# Antibody substitutions against an archaeal oxidoreductase

The target is a protein annotated as an oxidoreductase from unclassified Candidatus Bathyarchaeota, possibly just one domain of it. The binder is an antibody Fv, with chains VH and VL.

Target sequence: MAMTLDLSGLVCPVPLVRSRKAMENMEPGDVLEIIVDSEDSRVNILMAAKELSLEIKRATRDAEGRWHIIVRKG

Starting design: VH: EVQLLESGGGLVQPGGSLRLSCAASGFSLSNLPMNWVRQAPGKGLEWVSSIQAVGGKTYYADSVKGRFTISRDNSKNTLYLQMNSLRAEDTAVYYCAGFDSRLYRYVWGQGTTVTVSS VL: DIQMTQSPSSLSASVGDRVTITCRSSQRISEGLNWYQQKPGKAPKLLIFVADNLNSGVPSRFRGSGSETDFTLTISGLQPEDSATYYCQQIRRHRRTFGGGTKVEIK

The target's site spans a loop, G9 to P13, and two helical stretches: V14, L16, V17, R18, R20 and K21, then E39, D40, V43, N44 and M47. Numbering is sequential along each chain, rather than following an antibody scheme.

All structures and binding outcomes here come from computer prediction, not measurement. Each design modifies the running best, initially the starting design, and is compared with it.

Design 1. VL S30, in CDR-L1, only grazes target L10 and R18. Does S30→Y favour binding or disfavour it? Prediction: neither, it seems. The tyrosine rests against L10, but the added contact apparently brings little, and the starting design remains the running best.

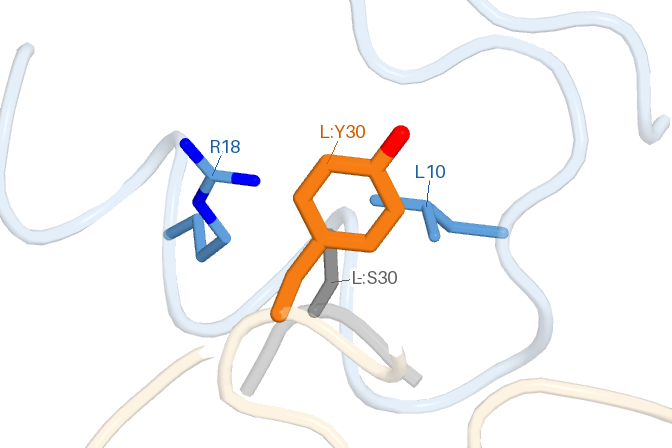
VL S30→Y near target L10 and R18, with the old side chain gray, the new one orange and target residues blue. Only one of the repeated predictions is pictured each time, with dashes for its possible hydrogen bonds; the text follows the consensus of the predictions, so the two can differ.

Design 2. In CDR-H2, VH Q52 lies against target D40, while VH V54 touches E39 and D40 and makes a backbone hydrogen bond to D40. Would Q52→E + V54→I bind better or worse than the running best? Prediction: better. I54 keeps those contacts and reaches target V43, and VH P33 now meets D40. E52 puts a negative charge near D40, normally a liability, so extra hydrophobic packing is the likelier benefit, though neither substitution is tested alone. Both carry forward.

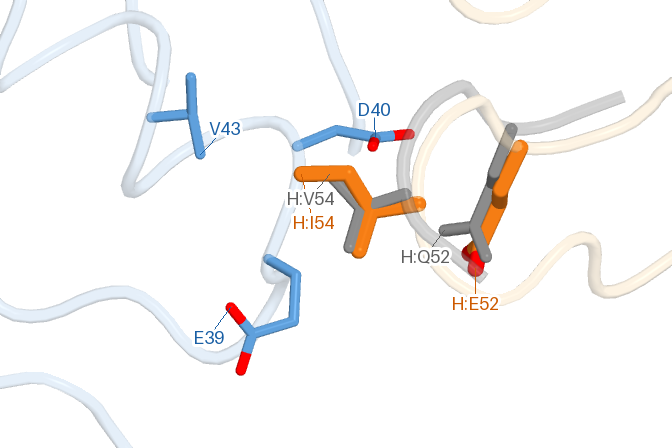
VH Q52→E + V54→I beside target E39, D40 and V43.

Design 3. VL H94, in CDR-L3, sits against target V11. With H94→Y, would the binder hold on more firmly? Prediction: no, less firmly. The tyrosine keeps V11 and adds a hydrogen bond to target D40, but VH P33 loses D40 and VH Y106 loses target P13. The larger ring may unsettle neighbouring packing, so histidine stays.

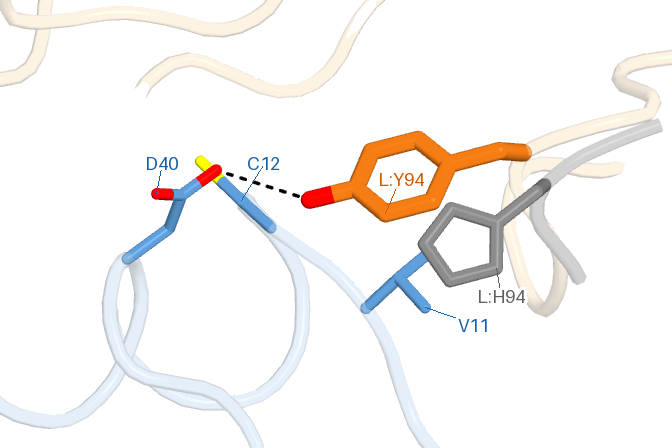
VL H94→Y with target V11, C12 and D40.

Design 4. VH F99, in CDR-H3, presses on target P13. Does F99→L cost us any binding? Prediction: yes, a great deal. Leucine still touches P13, but VH S101 no longer nestles against target N44, and VH P33 and E52 lose their proximity to D40. Aromatic rings stack well on proline, and this one may also brace the surrounding loops. F99 is kept.

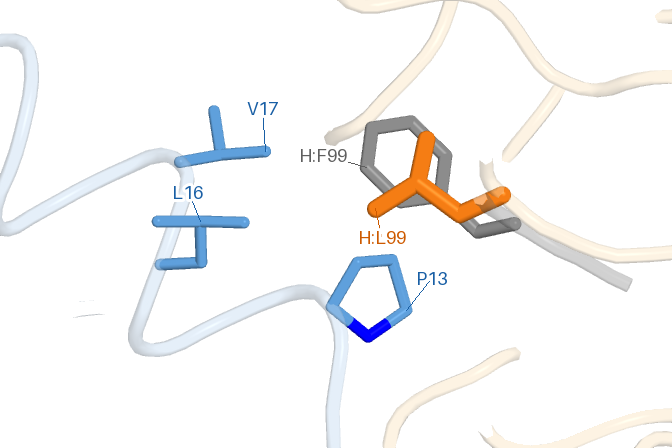
VH F99→L near target P13, L16 and V17.

Design 5. VH N31, in CDR-H1, brushes target N44, while VH S101, in CDR-H3, lies against N44 and hydrogen-bonds to it. Is N31→D + S101→I a favourable change? Prediction: no, unfavourable. D31 has no consistent contact, and I101 touches target L16, N44 and M47 without the hydrogen bond. Leaving N44 without that polar partner could be costly, as could adding an acid near an acidic patch. The effects cannot be separated, and the pair is dropped.

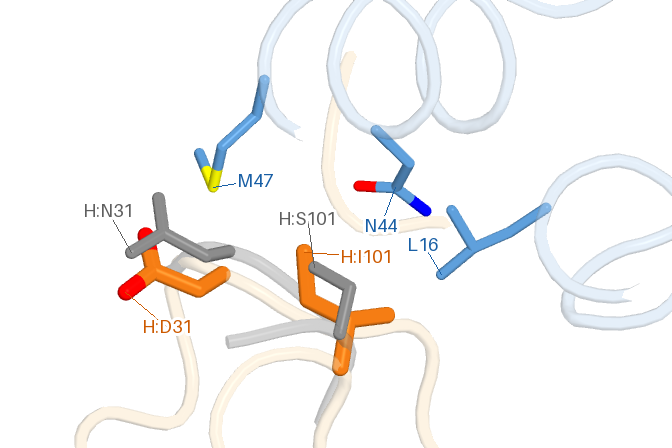
VH N31→D + S101→I with target L16, N44 and M47.

Design 6. Back to VL H94 and its contact with target V11. Good or bad for binding: H94→I? Prediction: neither good nor bad. Isoleucine only skims V11, and VL I91 loses target P13. Alongside design 3, this suggests that close packing here is dispensable, while a bigger ring is harder to accommodate. The running best is unchanged.

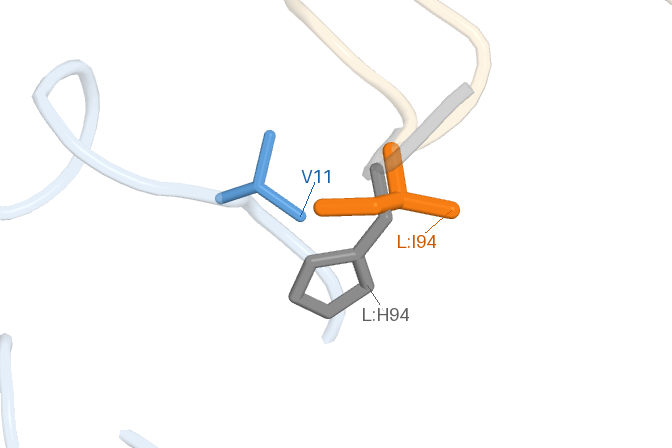
VL H94→I beside target V11.

Design 7. VH Y106, in CDR-H3, is another ring resting on target P13. Does Y106→I favour binding or disfavour it? Prediction: it disfavours it. Isoleucine makes no lasting contact with the target, probably because it lacks the reach and flat face of tyrosine. Y106 stays.

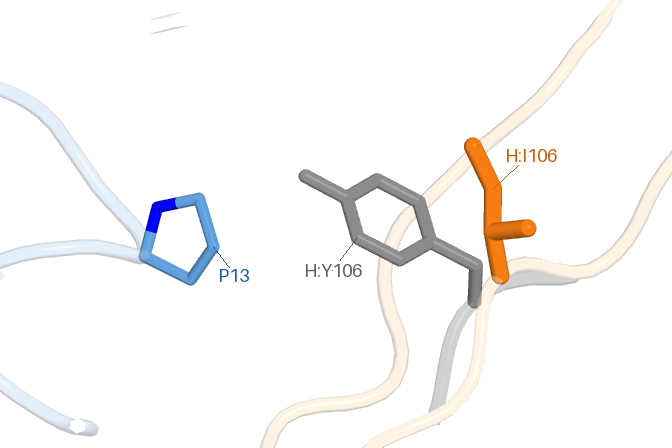
VH Y106→I near target P13.

Design 8. VH F99 covers target P13, and its CDR-H3 neighbour Y104 lies across target L16, V17 and R20. Would F99→V + Y104→M bind better or worse than the running best? Prediction: worse. Both replacements keep their partners, and VH N31 gains a backbone hydrogen bond to target N44, but VH S101 loses its hold on N44. Removing two rings may reshape the loop, though their separate effects are unknown. Neither substitution is kept.

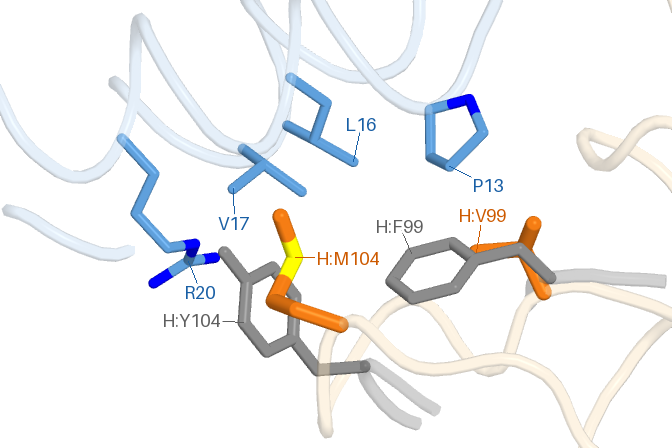
VH F99→V + Y104→M with target P13, L16, V17 and R20.

Design 9. VL N53, in CDR-L2, hydrogen-bonds to target K21. VL R92, in CDR-L3, bonds to the backbone of target G9 and leans on L10. Would N53→E + R92→L give a firmer hold? Prediction: no, a weaker one. E53 forms a salt bridge with K21 and touches V17, while L92 keeps L10 and makes a backbone-to-backbone hydrogen bond with V11. The lost G9 bond may outweigh these gains, but either substitution could be responsible. Both are set aside.

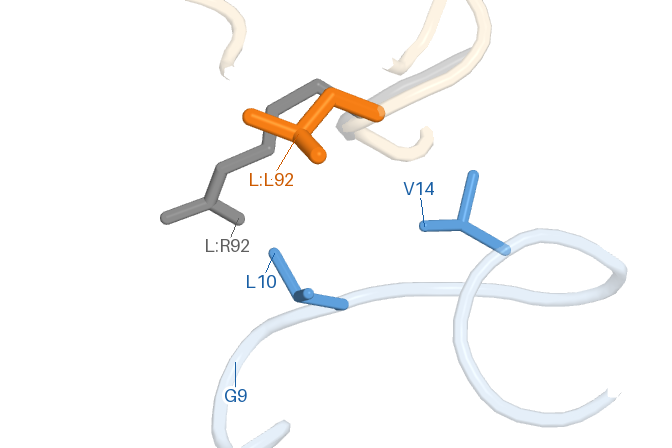
VL R92→L near target G9, L10 and V14.

Design 10. In the present running best, VL S30 lightly touches target L10, V14 and R18. Does S30→Y cost anything in this setting? Prediction: no, binding holds. As in design 1, the ring settles on L10 with no clear benefit, and serine stays.

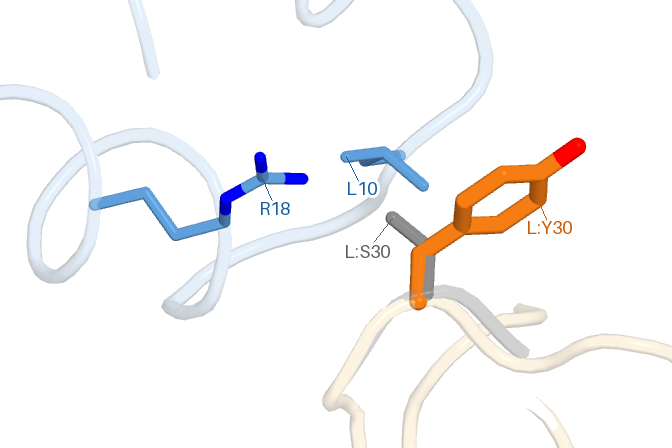
VL S30→Y beside target L10 and R18.

Design 11. VH A53, in CDR-H2, makes a backbone hydrogen bond to target D40. Is A53→M a favourable change? Prediction: yes, favourable. Methionine preserves the bond and lays its side chain against D40 and V43, although VH P33 loses D40. The long, flexible side chain probably covers hydrophobic surface that alanine cannot reach. M53 joins the running best.

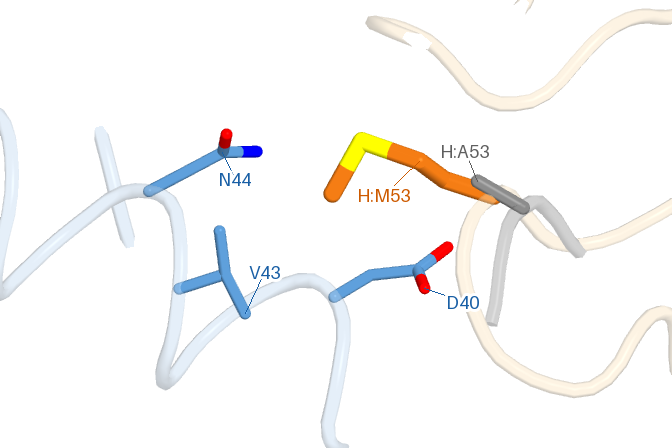
VH A53→M with target D40, V43 and N44.

Design 12. VL N55, in CDR-L2, has no regular contact with the target. Good or bad for binding: N55→Q? Prediction: good. Glutamine has none either, so the contacts do not explain the gain. Q55 carries forward.

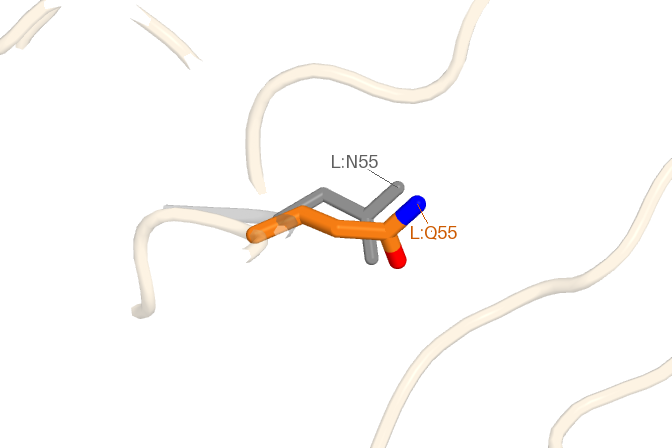
VL N55→Q, with no target residue close enough to draw.

Design 13. VH P33, in CDR-H1, sits against target C12, while VH R105, in CDR-H3, makes no steady contact. Does P33→A + R105→M favour binding or disfavour it? Prediction: neither, it seems. A33 gives up C12 and just grazes target D40, and M105 remains out of contact. The C12 packing appears expendable, at least in this combination. The running best stands.

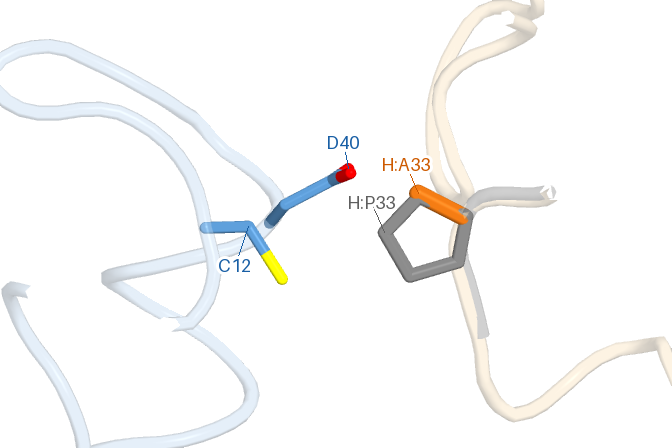
VH P33→A near target C12 and D40.

Design 14. VL F49, a framework residue, rests on target V17. Would F49→L bind better or worse than the running best? Prediction: worse. Leucine still meets V17, but VH Y106 loses target P13. The phenylalanine may help position CDR-H3 from across the VH–VL boundary, and it is retained.

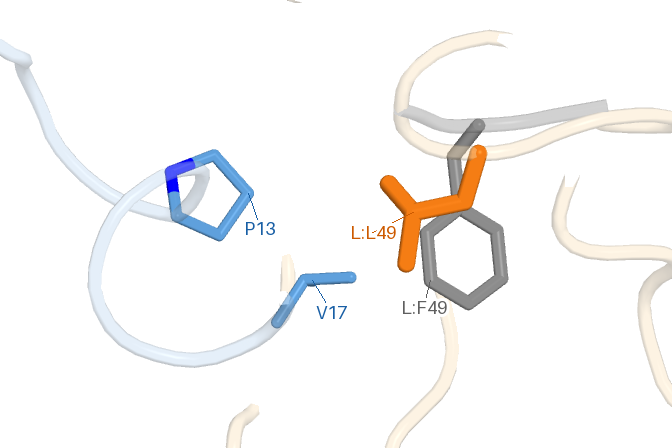
VL F49→L with target P13 and V17.

Design 15. VH E52 sits near the like-charged target D40, and VH F99 lies on target P13. With E52→N + F99→M, would the binder hold on more firmly? Prediction: no, far less firmly. N52 meets D40 without the charge conflict, M99 keeps P13, and VH M53 reaches target N44. However, VH S101 loses N44 and VH Y104 loses target L16. Design 4 makes the missing ring the main suspect, leaving N52's own effect unknown. The pair is discarded.

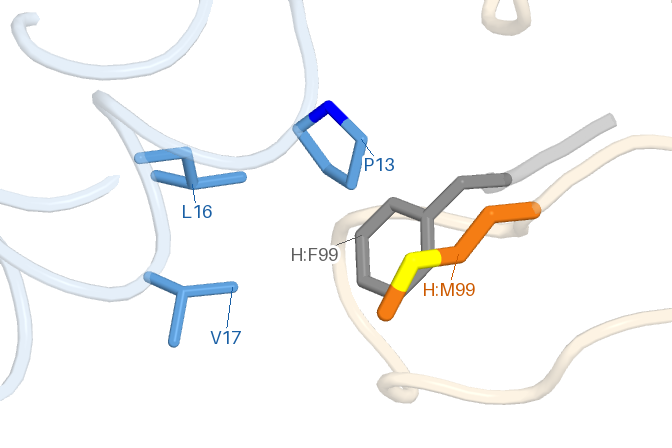
VH F99→M near target P13, L16 and V17.

Design 16. VH R105 has no stable partner on the target. Does R105→M alone cost any binding? Prediction: no, it stays about level. Methionine finds no partner either, suggesting, with design 13, that this charge matters little. The running best keeps R105.

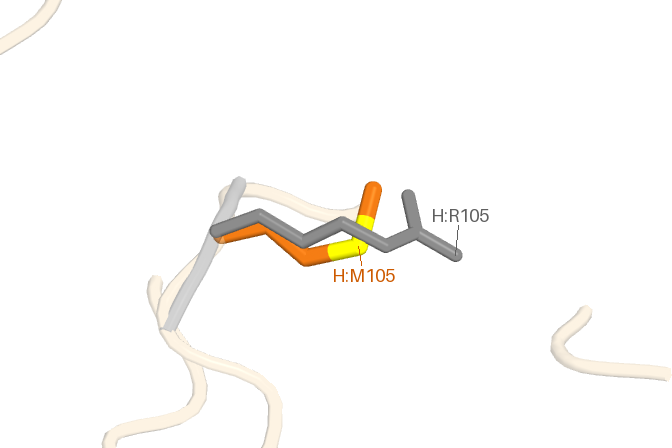
VH R105→M, with no target residue near enough to show.

Design 17. VH F99 contacts target P13, and VH Y104 now contacts target L16 and R20. Is F99→L + Y104→P a favourable change? Prediction: no, strongly unfavourable. L99 keeps P13 and VH I54 gains packing against target D40, but P104 has no persistent contact. Proline may also distort the loop, although F99→L alone already brings a large predicted loss. Neither is carried forward.

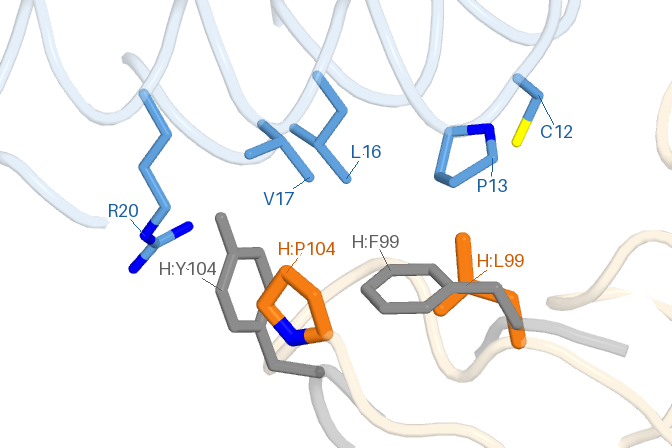
VH F99→L + Y104→P with target C12, P13, L16, V17 and R20.

The best design overall is design 12, which carries VH Q52→E + A53→M + V54→I and VL N55→Q. It is predicted to bind far better than the start, with a confidently modelled interface.

Final design: VH: EVQLLESGGGLVQPGGSLRLSCAASGFSLSNLPMNWVRQAPGKGLEWVSSIEMIGGKTYYADSVKGRFTISRDNSKNTLYLQMNSLRAEDTAVYYCAGFDSRLYRYVWGQGTTVTVSS VL: DIQMTQSPSSLSASVGDRVTITCRSSQRISEGLNWYQQKPGKAPKLLIFVADNLQSGVPSRFRGSGSETDFTLTISGLQPEDSATYYCQQIRRHRRTFGGGTKVEIK

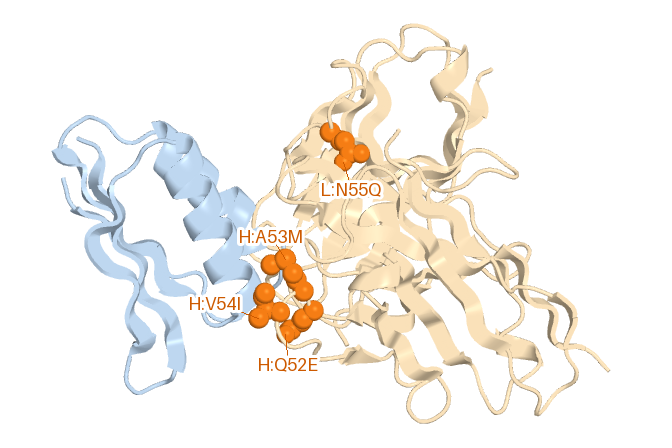
The whole final complex, with the target pale blue, the binder pale orange and side chains that differ from the start as orange spheres.

What does this target want from a binder? The predictions favour aromatic rings around target P13 and V17: VH F99 above all, plus VH Y106 and VL F49, each of which does better than an aliphatic replacement. VH Y104 covers target L16 and R20, though it is never replaced alone. They also favour longer hydrophobic side chains at VH 53 and probably 54, reaching target V43 while their backbones bond to D40. Glutamine is preferred to asparagine at VL 55, for no evident reason.

Polar contacts complete the modelled interface: VH S101 with target N44, VL R92 with the G9 backbone, VL S30 and E31 with R18, and VL D52 and N53 with K21. Their individual worth is unsettled, and VL S30 tolerates tyrosine. The predictions argue against removing the central rings, against tyrosine at VL 94, and against assuming that an extra hydrogen bond or salt bridge will make up for contacts lost nearby.